Researcher: The target is a DUF6075 family protein from the Bacillus subtilis group.

Target sequence: MYFQNDVHQKNFELICNNRILKAQSDPEYRVAAYILAIPEIHIRSFSDPFLSDGPFLWTVKYEEIQVEGCDDETFTSWQLVYDENGNKINSDEYEKLSSAHKALVDLAANLYNGRNEFNLCDSFSSWSHDSIATFQQALEIRFPETYKRLKDDREKIN

Starting binder: HSEKMDEIMEEMARFVIERGESDSSLSVYVDDDGKPNITFKFYKDPDEVLSALMEFMDYFLEKLKE

Modeller: Every structure and outcome here comes from prediction, with no binding measured.

Researcher: The first binder mutant has leucine in place of Met9, glutamine in place of Met57 and arginine in place of Leu64. These helical residues have no reliable contacts, since the parent's placement is uncertain.

Modeller: Predicted affinity is lower. The mutant finds no convincing pose either, so contacts offer no explanation.

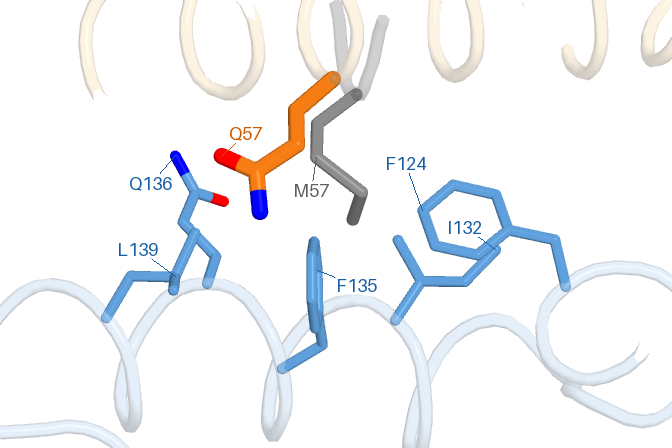
Glutamine in place of Met57 near target Phe124, Phe135 and Gln136, with the old side chain gray, the new orange and the target blue. In every panel, a dashed line is a polar contact in that particular model; the discussion ignores those that don't recur across predictions.

Researcher: What about leucine in place of Ile38, on the second strand, also without known partners?

Modeller: The score is essentially level, and the docking stays unresolved.

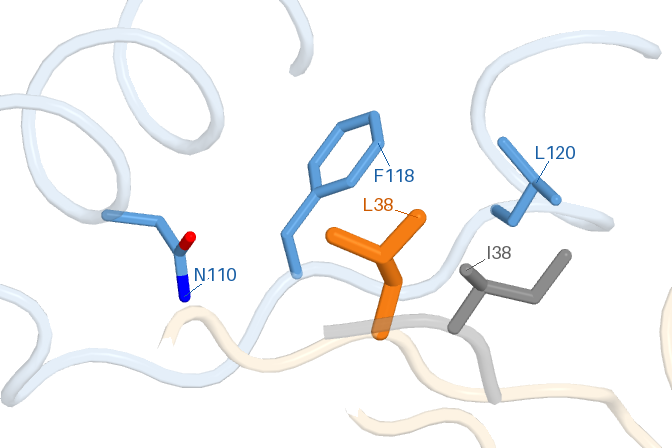
Leucine in place of Ile38 near target Phe118 and Leu120, with the old binder overlaid on the new pose.

Researcher: And isoleucine in place of loop residue Phe42, with glutamine in place of Leu53 and alanine in place of Leu61 on the second helix?

Modeller: A predicted loss, again without a settled pose. Removing hydrophobic bulk might weaken the binder's core.

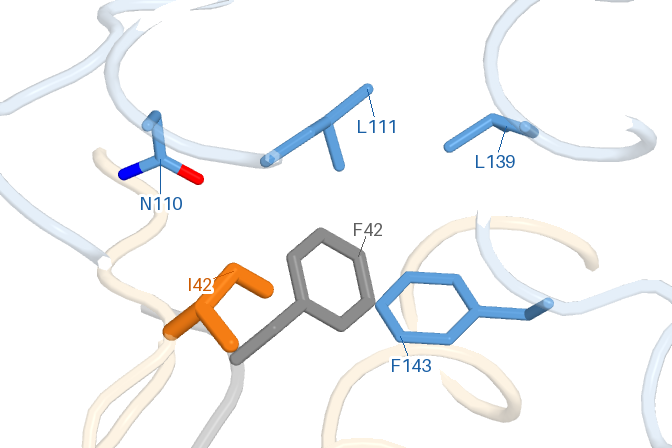
Isoleucine in place of Phe42 near target Leu111 and Phe143.

Researcher: Tyrosine in place of Leu50, on that helix?

Modeller: It is inferior by the score. With neither version placed reliably, the cause is unclear.

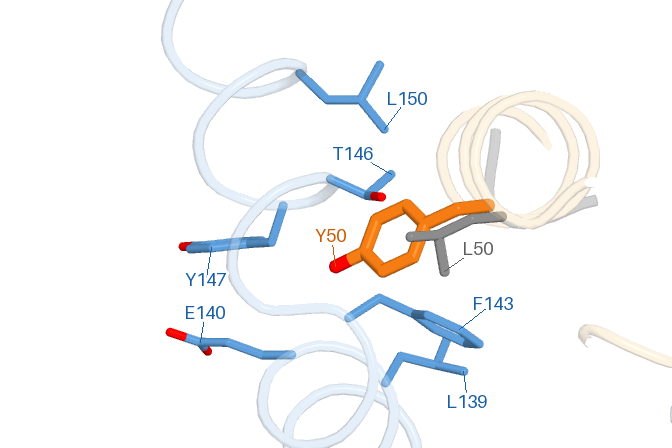
Tyrosine in place of Leu50 near target Phe143 and Tyr147.

Researcher: Valine in place of Phe56, further along?

Modeller: Predicted affinity hardly moves. The valine makes no consistent contact with the target.

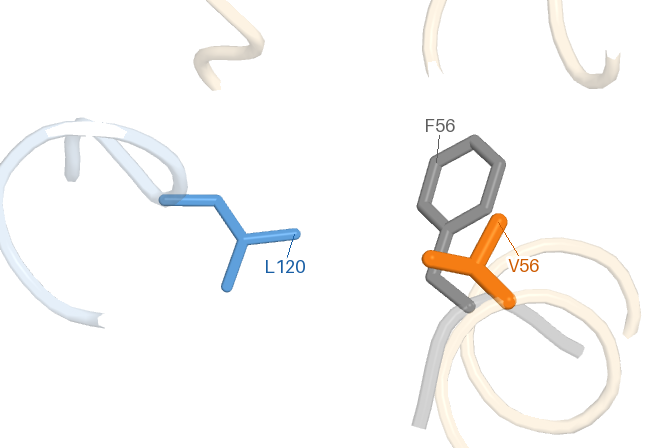
Valine in place of Phe56 near target Leu120.

Researcher: What about asparagine in place of each of Phe40, on the strand, and Asp47 and Phe60, on the second helix?

Modeller: That is a poorer predicted binder, still with no dependable pose. Exchanging aromatic rings for polar amides may cost hydrophobic packing.

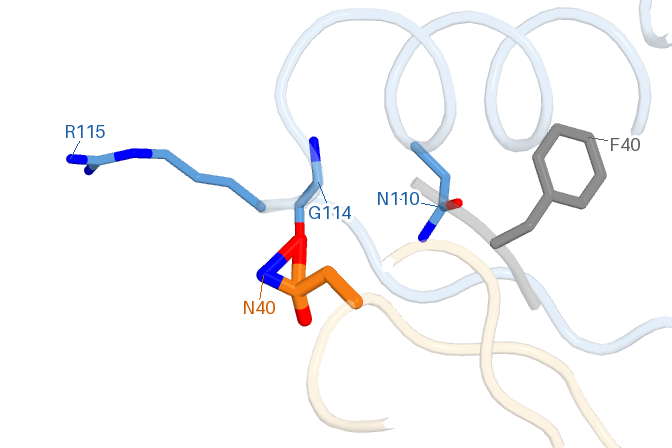
Asparagine in place of Phe40 near target Asn110, with the old binder overlaid on the new pose.

Researcher: Threonine in place of Met57, whose partners remain unknown?

Modeller: The modelled interface improves, and this becomes the parent. The binder now has a defined pose, with Thr57 against target Phe124, Phe135 and Gln136. A short side chain may let the helix sit closer.

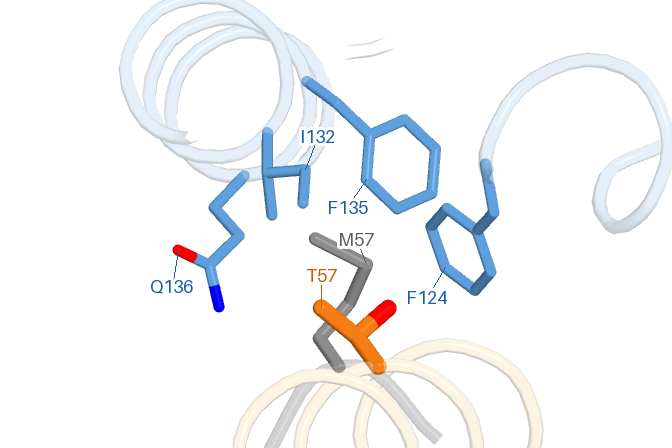
Threonine in place of Met57 beside target Phe124, Phe135 and Gln136.

Researcher: Next come phenylalanine in place of Met5, glutamate in place of Asp47 and leucine in place of Phe60. Met5, on the first helix, grazes target Phe124 and Ser125; Asp47 forms a salt bridge with target Arg149; Phe60 rests on target Phe124 and Ile132.

Modeller: Predicted affinity is lower. Phe5 packs more firmly, Glu47 keeps the bridge and Leu60 keeps its partners. However, the binder's strand loses packing on target Phe118, Asn119 and Cys121, which may outweigh the additions.

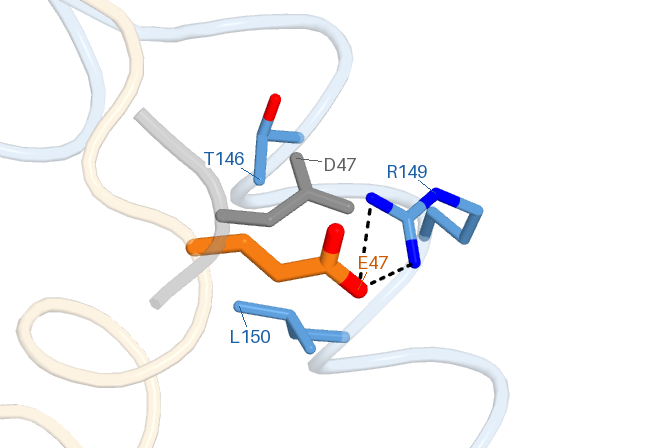
Glutamate in place of Asp47 beside target Thr146, Arg149 and Leu150.

Researcher: What about tryptophan in place of Phe42, alanine in place of Asp47 and tyrosine in place of Phe56? Phe42 lies on target Leu111 and Phe143, Asp47 pairs with target Arg149, and Phe56 brushes target Leu120 and Phe124.

Modeller: A large predicted gain, and all three carry forward. Trp42 additionally reaches target Asn110, Gly114 and Leu139, with a hydrogen bond to Asn110 and a backbone one to Gly114. Ala47 gives up the salt bridge, and Tyr56 stays peripheral. The larger ring plausibly fills its site better, though its contribution is not isolated.

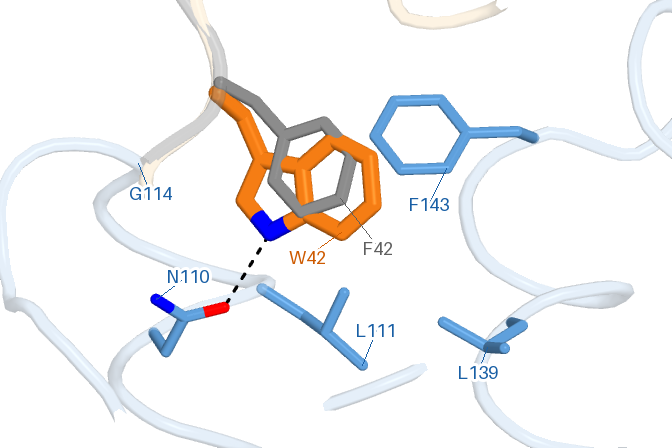
Tryptophan in place of Phe42 among target Asn110, Leu111, Gly114, Leu139 and Phe143.

Researcher: On the strand, take leucine in place of Ile38, tyrosine in place of Thr39 and leucine in place of Phe40. Ile38 packs against target Leu120 and Cys121, Thr39 hydrogen-bonds to target Glu117, and Phe40 covers target Asn110 and Phe118.

Modeller: The modelled interface deteriorates sharply. Backbone pairing with target Phe118 and Leu120 survives, and Tyr39 bonds to target Asn119 instead. But Leu38 leaves Cys121 and Leu40 stops packing on Asn110, suggesting that side-chain shape matters alongside strand pairing.

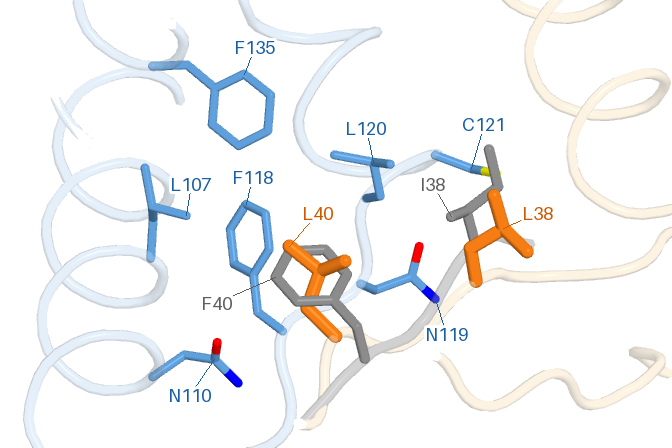
Leucine in place of both Phe40 and Ile38, near target Asn110, Phe118, Leu120 and Cys121.

Researcher: And arginine in place of Met5, phenylalanine in place of Leu53 and aspartate in place of Glu55? The old residues touch target Ser125, Leu139 and, faintly, Arg154, respectively.

Modeller: It is far inferior by the score. Arg5 bonds to the target backbone, Phe53 adds target Leu120 and Phe135, and Asp55 forms a salt bridge with Arg154. Yet strand contacts fall away, perhaps because the bulky ring shifts the binder.

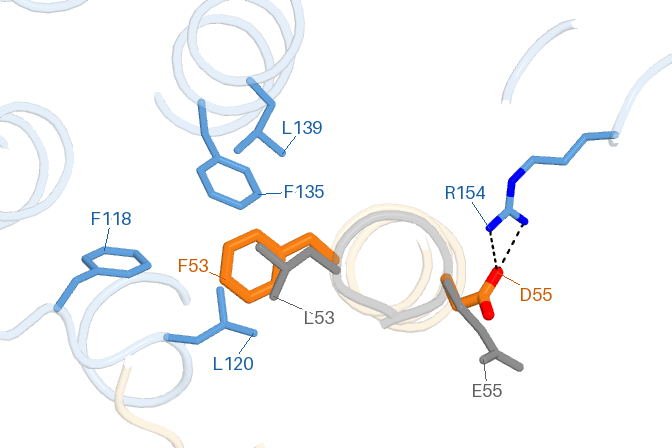
Phenylalanine in place of Leu53 and aspartate in place of Glu55, near target Phe135, Leu139 and Arg154.

Researcher: Now methionine in place of Trp42, and valine in place of both Leu50 and Ser51. Trp42 spans target Asn110 to Phe143; Leu50 nestles among target Leu139, Phe143, Thr146, Tyr147 and Leu150; Ser51 touches Leu150.

Modeller: Predicted affinity is much lower. Met42 retains only Phe143, and Val50 only Phe143 and Thr146, while Val51 still meets Leu150. The smaller residues at 42 and 50 probably underfill this hydrophobic patch.

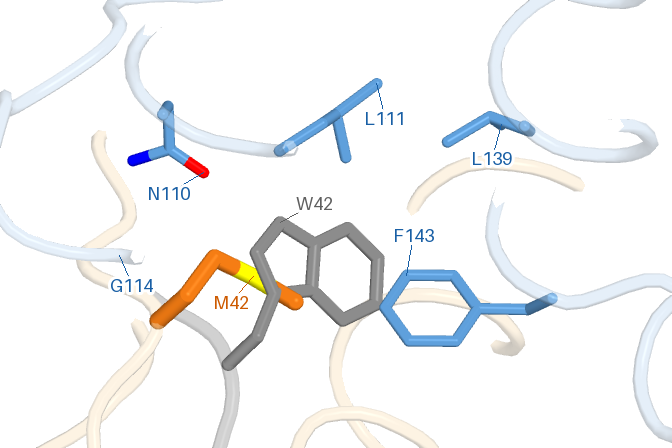
Methionine in place of Trp42 near target Leu111 and Phe143.

Researcher: What about leucine in place of Phe40, asparagine in place of Lys41 and phenylalanine in place of Trp42? Both rings contact target Asn110, while Lys41 lies along target Arg115 and Glu117.

Modeller: A large predicted loss. Neither Leu40 nor Phe42 packs on Asn110, the hydrogen bonds from position 42 disappear, and Asn41 makes only glancing contact. The shortened side chains seem to loosen this corner.

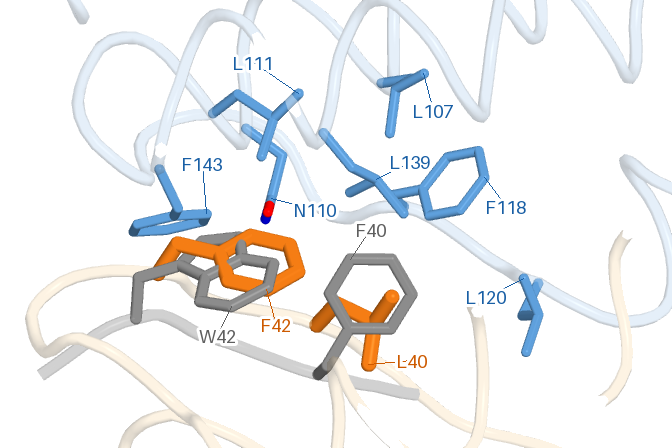
Phenylalanine in place of Trp42 and leucine in place of Phe40, near target Asn110, Phe118 and Phe143.

Researcher: Take leucine in place of Met9, phenylalanine in place of Trp42 and isoleucine in place of Leu50. Met9 skims the target around Cys121, and the other two share target Leu139 and Phe143.

Modeller: This is a much poorer predicted binder. Leu9 remains marginal, Phe42 keeps only target Leu111 and Phe143, and Ile50 loses target Leu139 and Tyr147. Thinner coverage of the patch is again a likely cause.

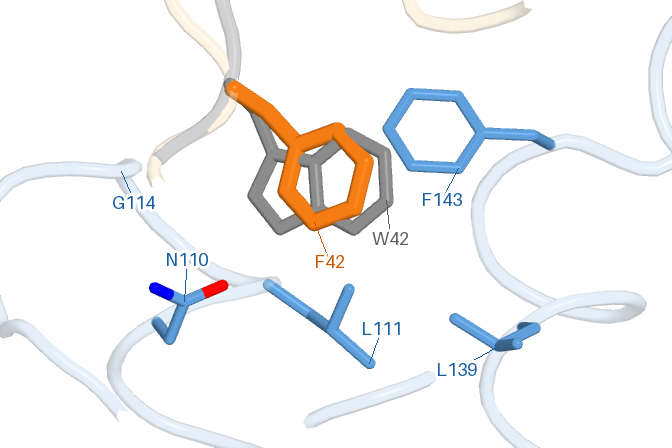
Phenylalanine in place of Trp42 beside target Leu111 and Phe143.

Researcher: What does leucine in place of Ile38 do alone in this parent, where isoleucine touches target Leu120 and Cys121?

Modeller: Predicted affinity is lower. The backbone bonds hold, but Cys121 packing goes. Isoleucine's branching near the backbone suits strands and may matter only once the binder has settled, which would fit the earlier neutral result.

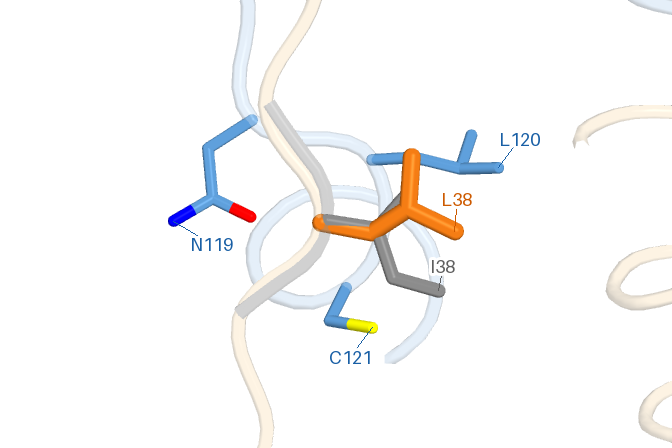
Leucine in place of Ile38 near target Asn119, Leu120 and Cys121.

Researcher: Tyrosine in place of Phe60, which sits on target Phe124 and Ile132?

Modeller: The modelled interface deteriorates. Tyr60 keeps both partners and bonds to the Phe124 backbone, but the strand loses hydrogen bonds to target Glu117, Phe118 and Asn119. Accommodating the hydroxyl may pull the binder out of position.

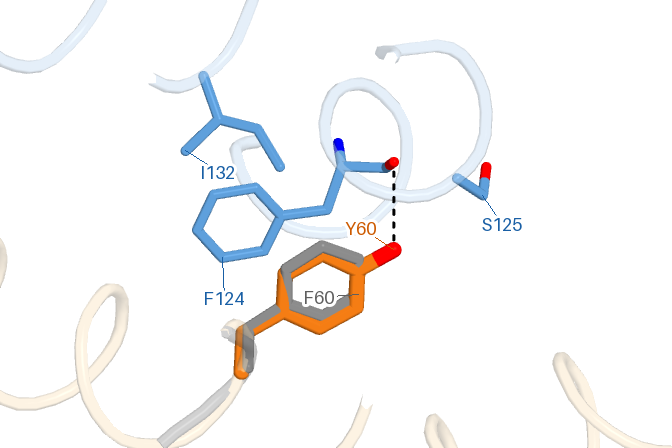
Tyrosine in place of Phe60 beside target Phe124 and Ile132.

Researcher: Serine in place of Thr57, which meets target Phe124, Phe135 and Gln136?

Modeller: The score is about unchanged, so threonine stays. Ser57 trades Phe124 packing for a hydrogen bond to Gln136. Smallness apparently matters more than the methyl group.

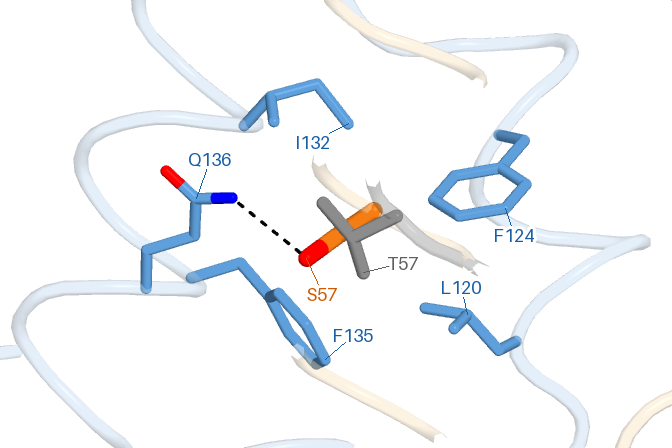
Serine in place of Thr57 near target Phe124, Phe135 and Gln136.

Researcher: And tyrosine in place of Thr39, alanine in place of Leu53 and aspartate in place of Glu55? Thr39 bonds to target Glu117, Leu53 touches target Leu139, and Glu55 scarcely reaches target Arg154.

Modeller: A predicted gain, and all three are kept. Tyr39 bonds to target Asn119, Asp55 pairs with Arg154, and Ala53 makes little contact. Binder Phe40 now reaches target Leu120 and Phe135, possibly using room freed by alanine, although its packing on target Asn110 and Trp42's bond there are lost. Tyr39 and Asp55 also appeared in losing mutants, so no single substitution can be credited.

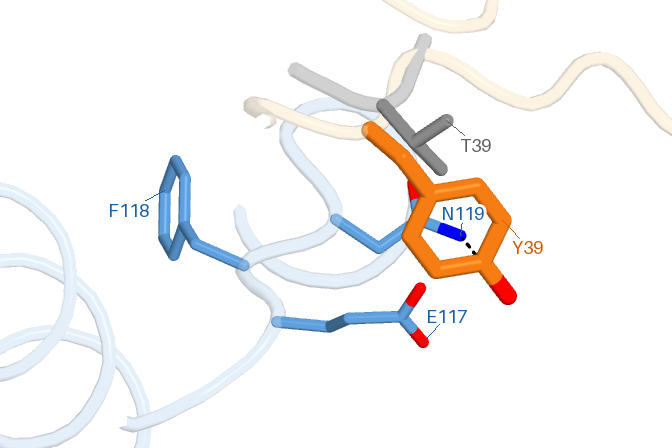
Tyrosine in place of Thr39 near target Glu117, Phe118 and Asn119.

Researcher: Which design is best overall?

Modeller: That mutant, a far better predicted binder than the start, with a confidently modelled interface.

Final binder: HSEKMDEIMEEMARFVIERGESDSSLSVYVDDDGKPNIYFKWYKDPAEVLSAAMDYTDYFLEKLKE

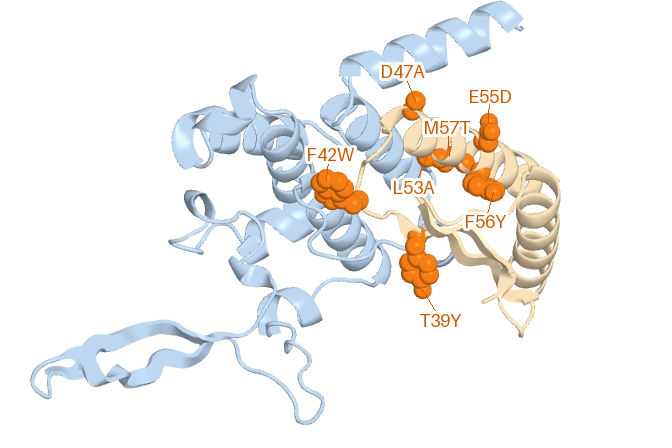
The final complex, with the target pale blue, the binder pale orange and side chains differing from the start as orange spheres.

Researcher: What does this target want from a binder?

Modeller: The predictions favor a strand pairing with target Phe118 and Leu120, carrying isoleucine at binder position 38 and phenylalanine at 40. Alongside it, they favor a helix with leucine at 50 against target Phe143 and Tyr147, a small residue at 57 by target Gln136, and phenylalanine at 60 on target Phe124 and Ile132. Alanine at 53, tyrosine at 39 and aspartate at 55 are favored as a set.

Tryptophan at 42 also appears preferred, although it was only changed in combination and is not among the final model's firm contacts. The predictions discourage shrinking positions 40, 42 and 50, adding bulk at 53, and gaining local contacts at the expense of the strand.